Engineer: The target is a RelE/StbE family addiction module toxin from the Terrabacteria group: MNYQIKFIPEALNDMKRLDHSVQPQVVKGIQKVSQNPVSINQGGYGKPLGNKDGTNLAGLYKIKFRGIGIRVVYSVEEHDGVMNIIVVSVRADNQVYQEAAKRRTKHDL

The starting binder is a nanobody: QLQLVESGGGLVQAGGSMRLSCAASRNVEDMYVGWHRQAPGKQRELVAKILLSQTTYADSVKGRFTISRDNTKNTVYLQMNSLKVEDTAVYYCAARRLGLTSPYWGQGTQVTVSS

The two are predicted to dock like this:
């Protein structure tokens, strides 16, 4: 399966701010997930986000880069084969998910 | 749709330098953009590609060619130094979204290196 990877403008800026030494690993991980980004419960790579404070995370997924402390949040348009990258963050706390919800609402994703 | 227009090709003596440009019709920062070349009777081969800050080069051009971009102009460059006769080819710009295998191609620009 070949999902097109699209970055919202804010996520592209997040990628540009990453240390150049870690960008290759993040790109590689996103490309791997894009082969089947739907939920792990459907046989994909996607790890669904659970409900949190402010709980507008339904339909979002995460990629965790444990060795470098980076988290990626994305959504999937399954009909069109699109994986939307919403956040790329060096943070691993609740602020990432709040930012993801904000950006999703702004871009109507 | 995405259009790619190459420029900067021509005739150059061996040991010389040349800079190719690939102008995109829109922003391509989130795509792999690269240069491929095809010499007469040979298969098209990757020369160099760039995504964000990541670059990849064919072994035959490492240390001689440099790929770069100017995102304000939606343009990707190939600086070619220490040119050899075997660098003679039609050079094509290609852009490909991550996750997809089919690139957009330019029409190509001829580079001829004379001894």
């Amino acid at each position: 399966m070949n999902y097109q990877i699209k970055f919202i403008p804010e996520a592209l800026n997040d990628m540009k701010r990453l240390d150049h030494s870690v960008q290759p690993q993040v790109v590689k991980g996103i490309q791997k997930v894009s082969q089947n980004p739907v939920s792990i419960n459907q046989g994909g790579y996607g790890k669904p986000l659970g409900n949190k404070d402010g709980t507008n995370l339904a339909g979002l997924y995460k990629i965790k880069f444990r060795g470098i402390g980076i988290r990626v949040v994305y959504s999937v348009e399954e009909h069109d084969g699109v994986m939307n990258i919403i956040v790329v963050s060096v943070r691993a706390d609740n602020q990432v998910y709040q930012e993801a919800a904000k950006r999703r609402t702004k871009h109507d994703l | 749709q995405l259009q790619l227009v190459e420029s900067g090709g021509g005739l150059v003596q061996a040991g010389g330098s040349m800079r190719l440009s690939c102008a995109a019709s829109r922003n391509v920062e989130d795509m792999y953009v690269g240069w491929h070349r095809q010499a007469p009777g040979k298969q098209r081969e990757l020369v160099a590609k760039i995504l964000l800050s990541q670059t990849t080069y064919a072994d035959s051009v490492k240390g001689r060619f440099t790929i770069s971009r100017d995102n304000t102009k939606n343009t990707v460059y190939l600086q070619m130094n220490s040119l050899k006769v075997e660098d003679t080819a039609v050079y094509y710009c290609a852009a490909r979204r991550l996750g997809l295998t089919s690139p957009y191609w330019g029409q190509g620009t001829q580079v001829t290196v004379s001894s």

Where do they meet?

Analyst: The site spans the target's N-terminal strand, including Q4, I5 and F7, and helical residues from L12 to S34. Numbering is sequential along each chain, not by an antibody scheme. The binder's CDR1 reaches target L12, K16 and Q31, CDR2 lies against the helices, and CDR3 follows the strand. Every structure, gain, loss and unchanged result here is computed rather than measured.

Engineer: Should I expect Y32H/L98N to leave binding intact, or change it?

Analyst: Change it, much for the worse, in the prediction. Binder Y32 hydrogen-bonds to target Q31, while L98 packs against I5 and Q31 and pairs backbones with I5. The variant has no reliable placement, and neither substitution can be blamed alone.

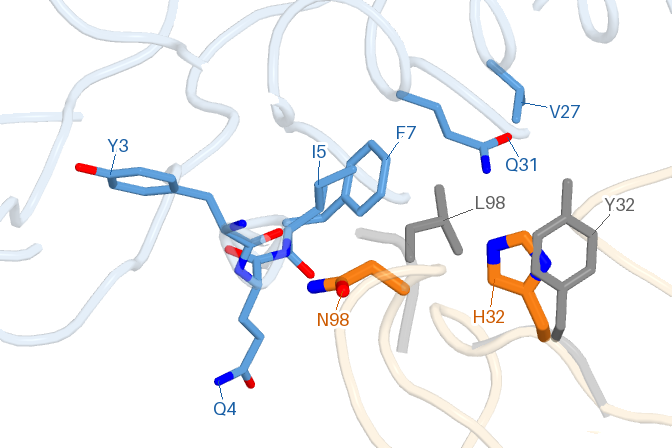
Y32H/L98N overlaid on the earlier pose near target I5 and Q31, with old side chains gray, new ones orange and target residues blue. Dashes in these pictures mark polar contacts in a single prediction; only those that persist from model to model count as bonds in the text.

Engineer: Good or bad for binding: L98T alone?

Analyst: Very bad, as modelled. No convincing complex forms. Threonine is shorter, more polar and branched near the backbone, so it probably cannot replace leucine's packing against target I5 and Q31.

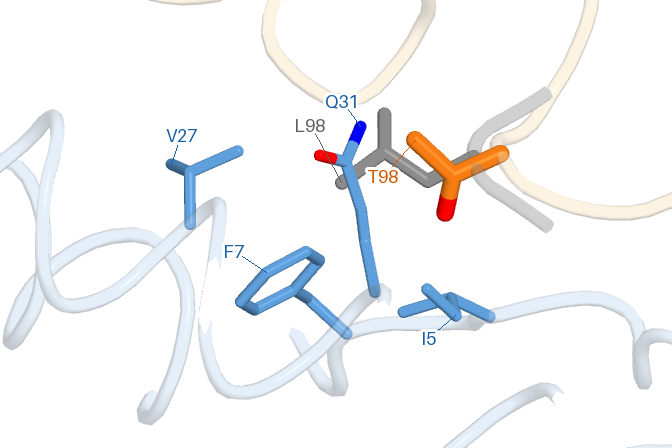
L98T beside target I5, F7, V27 and Q31.

Engineer: R97E would impair recognition of the target. True?

Analyst: Not true; predicted recognition improves, making this the working design. Both side chains at this CDR3 position touch and hydrogen-bond to target Q4, so contacts don't explain the gain. Removing a positive charge near target K6 may help.

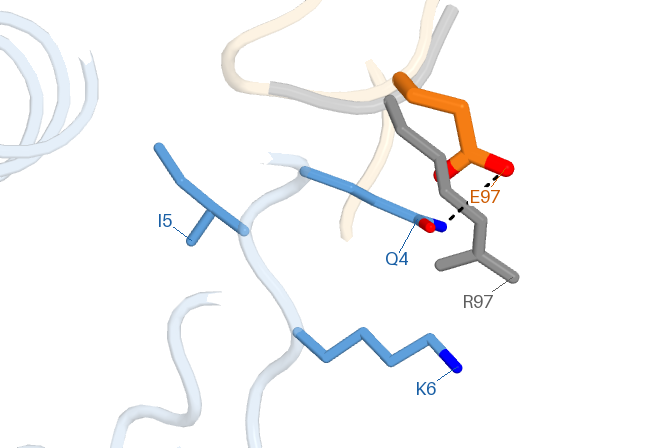
R97E beside target Q4, I5 and K6.

Engineer: Does L51V/L52F/R96W/G99E leave binding intact?

Analyst: No, predicted binding falls sharply. In CDR2, L51 rests on target V27, and L52 on M15 and Q23. In CDR3, R96 grazes Q31 and G99 makes a backbone hydrogen bond to N2. The variant cannot be placed reliably, perhaps because three enlarged side chains crowd the interface.

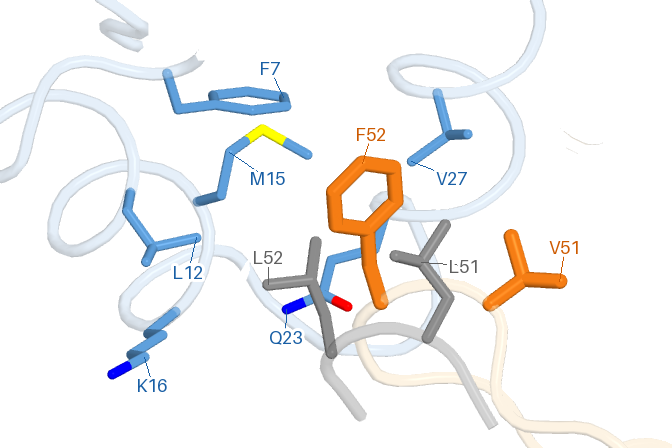
L51V/L52F overlaid on the earlier pose near target M15, Q23 and V27.

Engineer: Good or bad: E29M/Q54W/E97T/G99L?

Analyst: Bad, by a wide computed margin. Methionine cannot keep binder E29's salt bridge to target K16, and the other substitutions alter residues contacting P24, Q4 and N2. Without a dependable structure, the cause stays unresolved.

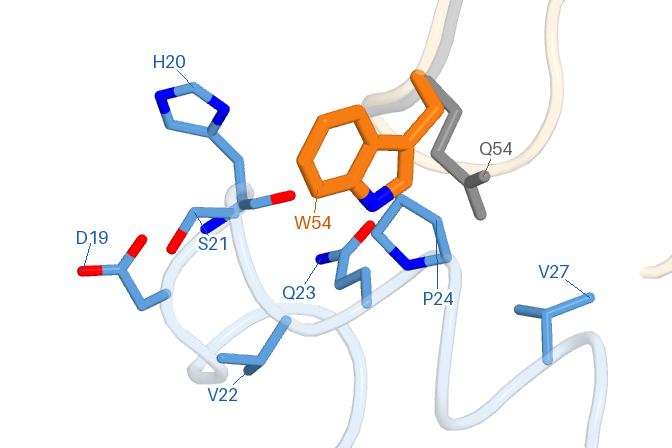
Q54W overlaid on the earlier pose near target Q23, P24 and V27.

Engineer: R96G/L100S would impair recognition. True?

Analyst: True, according to the prediction. Binder R96 loses its marginal touch on target Q31, and L100 its packing against Q4. Neither small replacement holds a steady contact, which plausibly leaves CDR3 less supported.

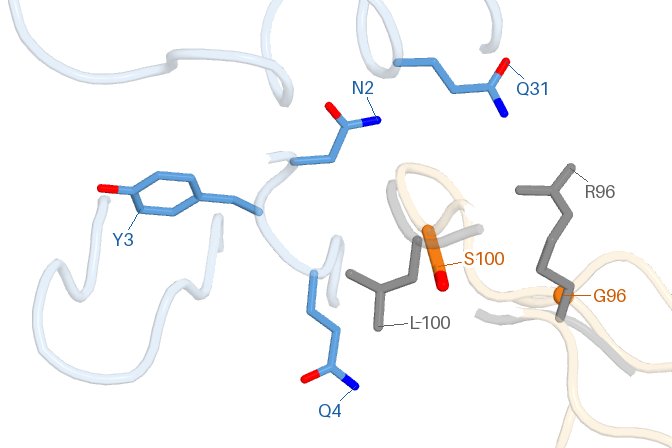
R96G/L100S with target N2, Q4 and Q31.

Engineer: Should I expect Q54Y/E97N to change binding?

Analyst: Yes, predicted binding improves greatly, and the working design takes both. Binder Y54 packs against target P24, as glutamine did. N97 trades the Q4 hydrogen bond for one to the I5 backbone and touches both residues. L98's backbone bond moves from I5 to Q31, and S53 loses its backbone bond to Q23. Asparagine's short amide may suit the strand edge, and aromatic rings often stack on proline, but this step doesn't separate the two.

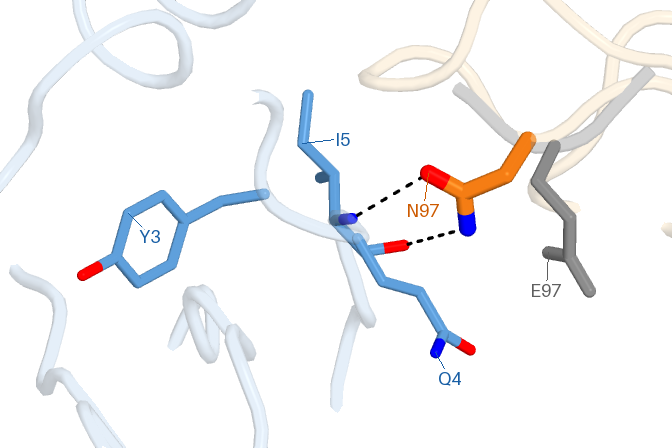
E97N beside target Y3, Q4 and I5.

Engineer: Good or bad for binding: Y32F/S53D?

Analyst: Neither, as predicted, so the working design stays. Either ring at binder position 32 only brushes the target. D53 rests against target H20 without serine's hydrogen bonds to H20 and Q23, while binder E29 adds packing against K16, possibly compensating.

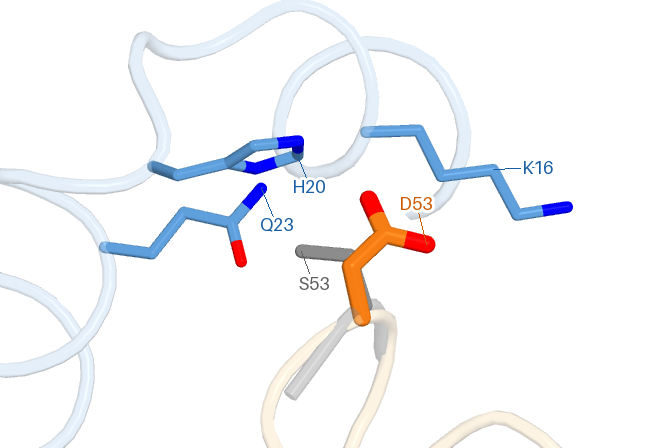
S53D with target K16, H20 and Q23.

Engineer: Y54M/N97L/L100S would impair recognition. True?

Analyst: True; modelled recognition suffers badly. Binder M54 touches target Q23 and V27 as well as P24, but L97 lacks the amide that bonded to I5, and S100 lets go of N2 and Q4. L98's backbone bond returns from Q31 to I5, and binder D30 stops packing against F7. Broader helix contact apparently cannot offset these losses.

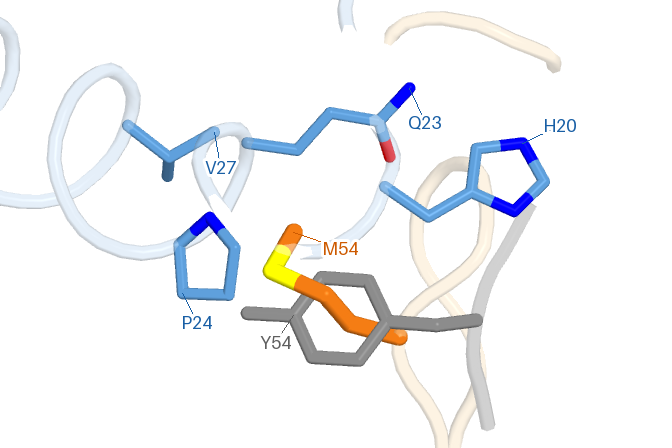
Y54M beside target Q23, P24 and V27.

Engineer: Would Y32F/L98D/T101P preserve binding or change it?

Analyst: Change it, with a large predicted loss. The binder shifts. L98 lay against target I5, F7 and V27, whereas D98 only skims Q4 and K6. P101 loses a faint N2 contact, and N97 its bond to I5, although F32 and Y54 now pack against V27. A charge probably fits poorly on leucine's hydrophobic patch, and proline may also distort CDR3.

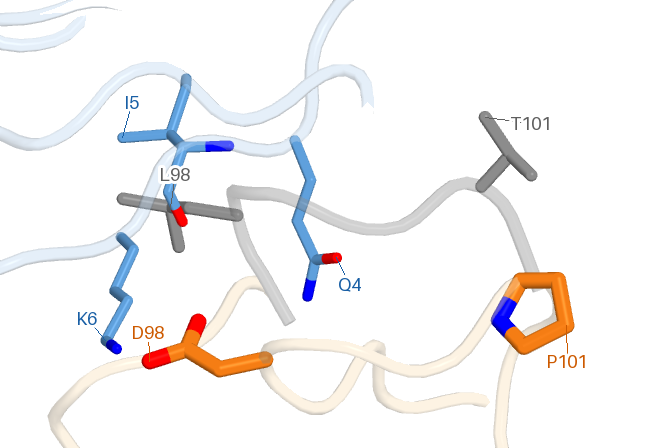
L98D/T101P near target Q4, I5 and K6, with the old binder overlaid on the new pose.

Engineer: Good or bad: L51F/S53D?

Analyst: Neither; expected binding is about the same, and the pair is not kept. Binder F51 reaches target F7 as well as V27, and L52 gains L12 and K16. D53, however, has no steady contact, so extra packing may balance lost hydrogen bonds to H20 and Q23.

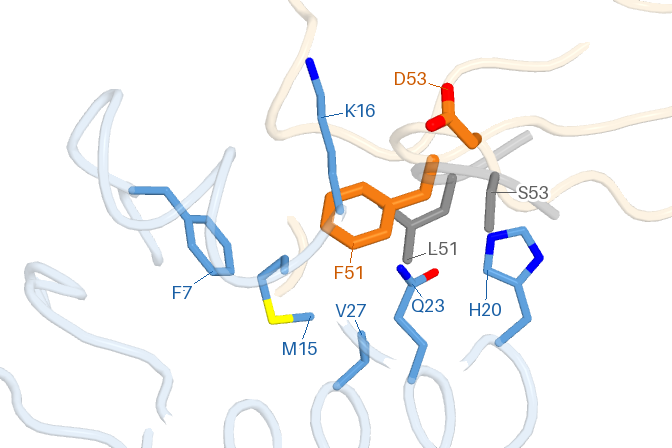
L51F/S53D with target F7, H20, Q23 and V27.

Engineer: S53H/N97G/G99Y would impair recognition. True?

Analyst: True, and the predicted damage is severe. No trustworthy arrangement emerges. The binder gives up the serine bonding to target H20 and Q23 and the amide bonding to I5, while gaining a bulky ring beside the strand. Any of these could contribute.

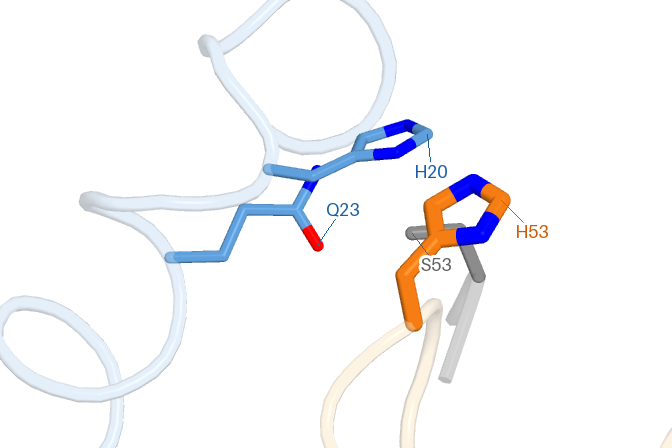
S53H beside target H20 and Q23.

Engineer: Should D30G/Y54W/N97W/T101S leave binding intact?

Analyst: No, computed binding is far worse. Binder D30 and N97 hydrogen-bond to the target backbone at F7 and I5, Y54 covers P24, and T101 grazes N2. The variant's placement is uncertain, but replacing both backbone partners is a plausible cost.

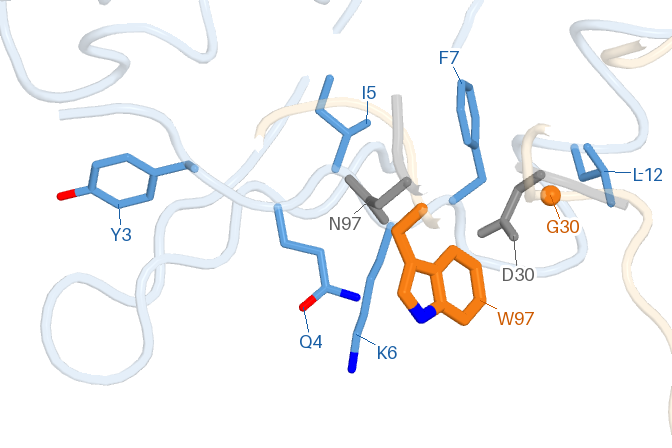
D30G/N97W with target Q4, I5, F7 and L12.

Engineer: Good or bad for binding: L52T/L98V/L100Q?

Analyst: Very bad, the prediction says. These binder leucines cover target M15, the I5, F7 and V27 patch, and N2 and Q4, respectively. Shorter or more polar replacements probably pack less well, though there is no reliable complex to inspect.

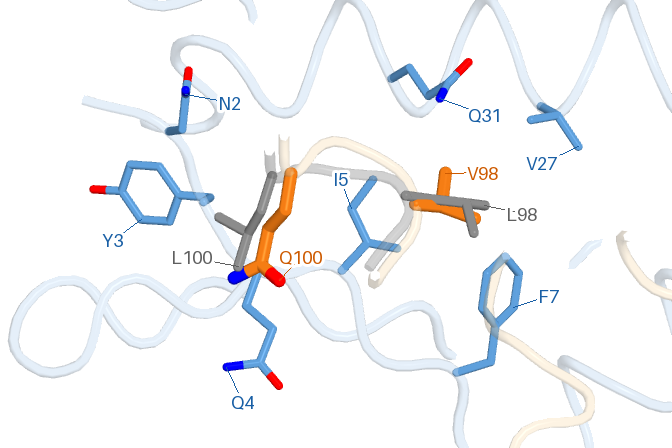
L98V/L100Q overlaid on the earlier pose near target N2, Q4, I5 and F7.

Engineer: E29D/Y32F/L51F/S53D would impair recognition. True?

Analyst: Not true; predicted recognition improves, and all four enter the working design. Binder D29 keeps the salt bridge to target K16 but leaves L12. F32 settles against V27, F51 spans F7 and V27, and D53 bonds to H20, with a backbone bond to Q23. L52 gains L12 and K16, and Y54 gains V27, while D30 loses packing against F7, and L98 against V27. Three of these substitutions were neutral in earlier pairs, so either E29D or the combination may be responsible.

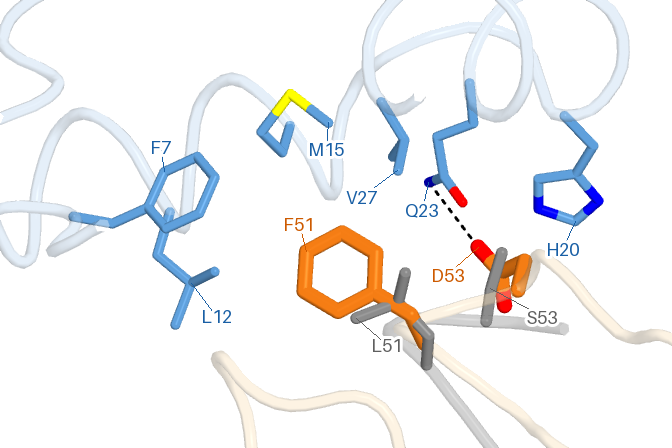
L51F/S53D among target F7, H20, Q23 and V27.

Engineer: Should I expect D53N/S102E/P103A to change binding?

Analyst: Yes, for the better, as modelled, and this becomes the working design. Binder N53 keeps aspartate's contacts with target H20 and Q23. CDR3 positions 102 and 103 have no steady target contact before or after, so contacts don't explain this step.

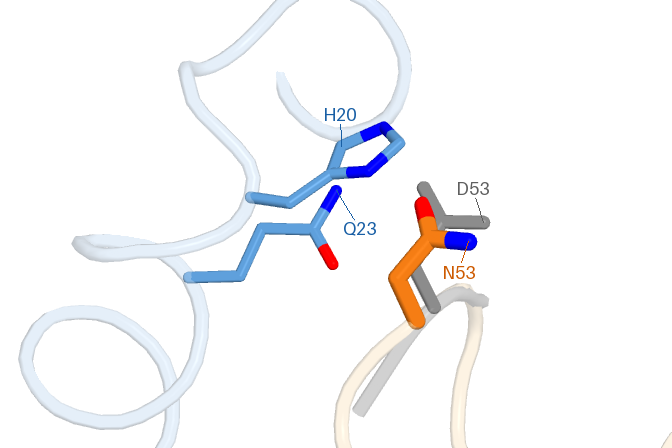
D53N beside target H20 and Q23.

Engineer: Good or bad: N53V/Y54M/N97H?

Analyst: Bad, with a steep predicted drop. Binder V53 touches target H20 but loses the bonds to H20 and Q23. M54 keeps P24 and V27 and adds Q23. H97 bonds to Q4 instead of the I5 backbone, and L98's backbone bond reverts from Q31 to I5. That echoes the N97L variant, although both also carry Y54M.

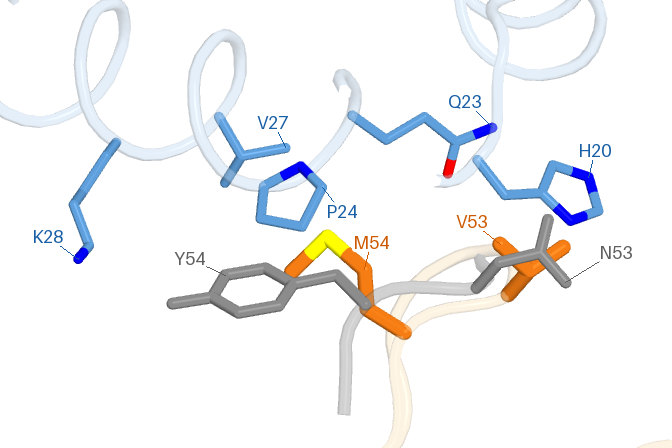
N53V/Y54M with target H20, Q23, P24 and V27.

Engineer: G99L alone would impair recognition. True?

Analyst: True; computed recognition is far poorer. Binder G99 lightly touches target N2, Y3, I5 and S34. Leucine packs against Q4, while N97 loses both its packing and its I5 bond. Glycine's small size or backbone flexibility probably lets CDR3 sit close to the strand.

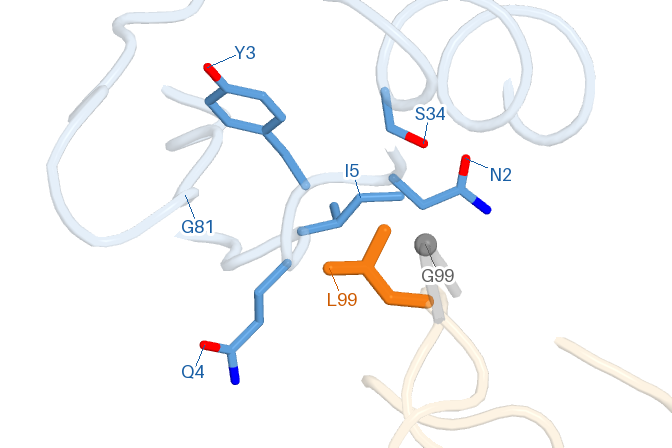
G99L beside target N2, Y3, Q4, I5 and S34.

Engineer: Would N53Q/G99F leave binding intact, or change it?

Analyst: Change it, greatly for the worse, in the prediction. No credible placement appears. Glutamine lengthens the binder's amide facing target H20, but bulk at position 99 is the likelier problem, given G99L.

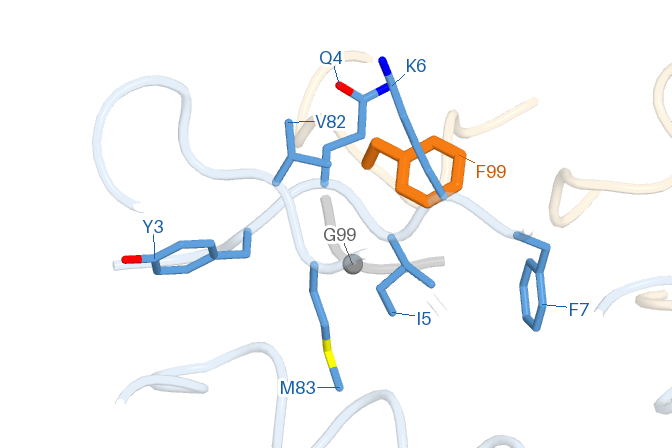
G99F overlaid on the earlier pose near target Y3, Q4 and I5.

Engineer: Which design is best overall?

Analyst: The one carrying E29D/Y32F/L51F/S53N/Q54Y/R97N/S102E/P103A, predicted to be far better than the start, with a confidently modelled interface: QLQLVESGGGLVQAGGSMRLSCAASRNVDDMFVGWHRQAPGKQRELVAKIFLNYTTYADSVKGRFTISRDNTKNTVYLQMNSLKVEDTAVYYCAARNLGLTEAYWGQGTQVTVSS

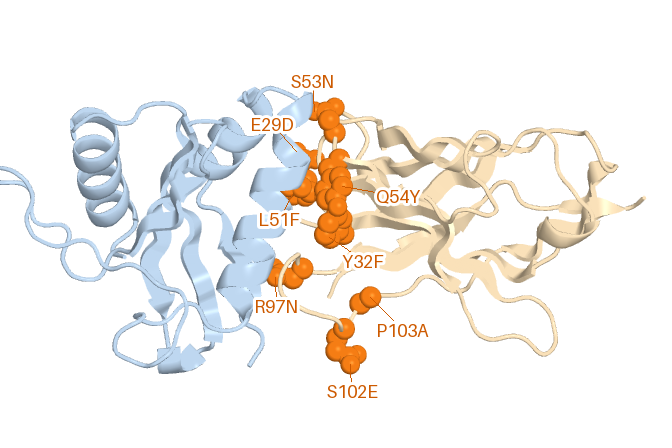
The whole final complex, with the target pale blue, the binder pale orange and side chains differing from the start as orange spheres.

Engineer: What does this target want from a binder?

Analyst: Along the strand, the predictions favor a short amide at binder position 97 for the target's I5 backbone, leucine at 98 against I5 and F7, and glycine at 99. Leucine at 100, against N2 and Q4, also appears useful.

Across the helices, they favor an acid at binder position 29 for target K16, aromatics at 32, 51 and 54 around V27 and P24, leucine at 52 against M15, and a small hydrogen-bonding residue at 53 for H20. These preferences come from combined substitutions, so each is less certain. The clearest things to avoid are a short polar residue at 98 and bulk at 99.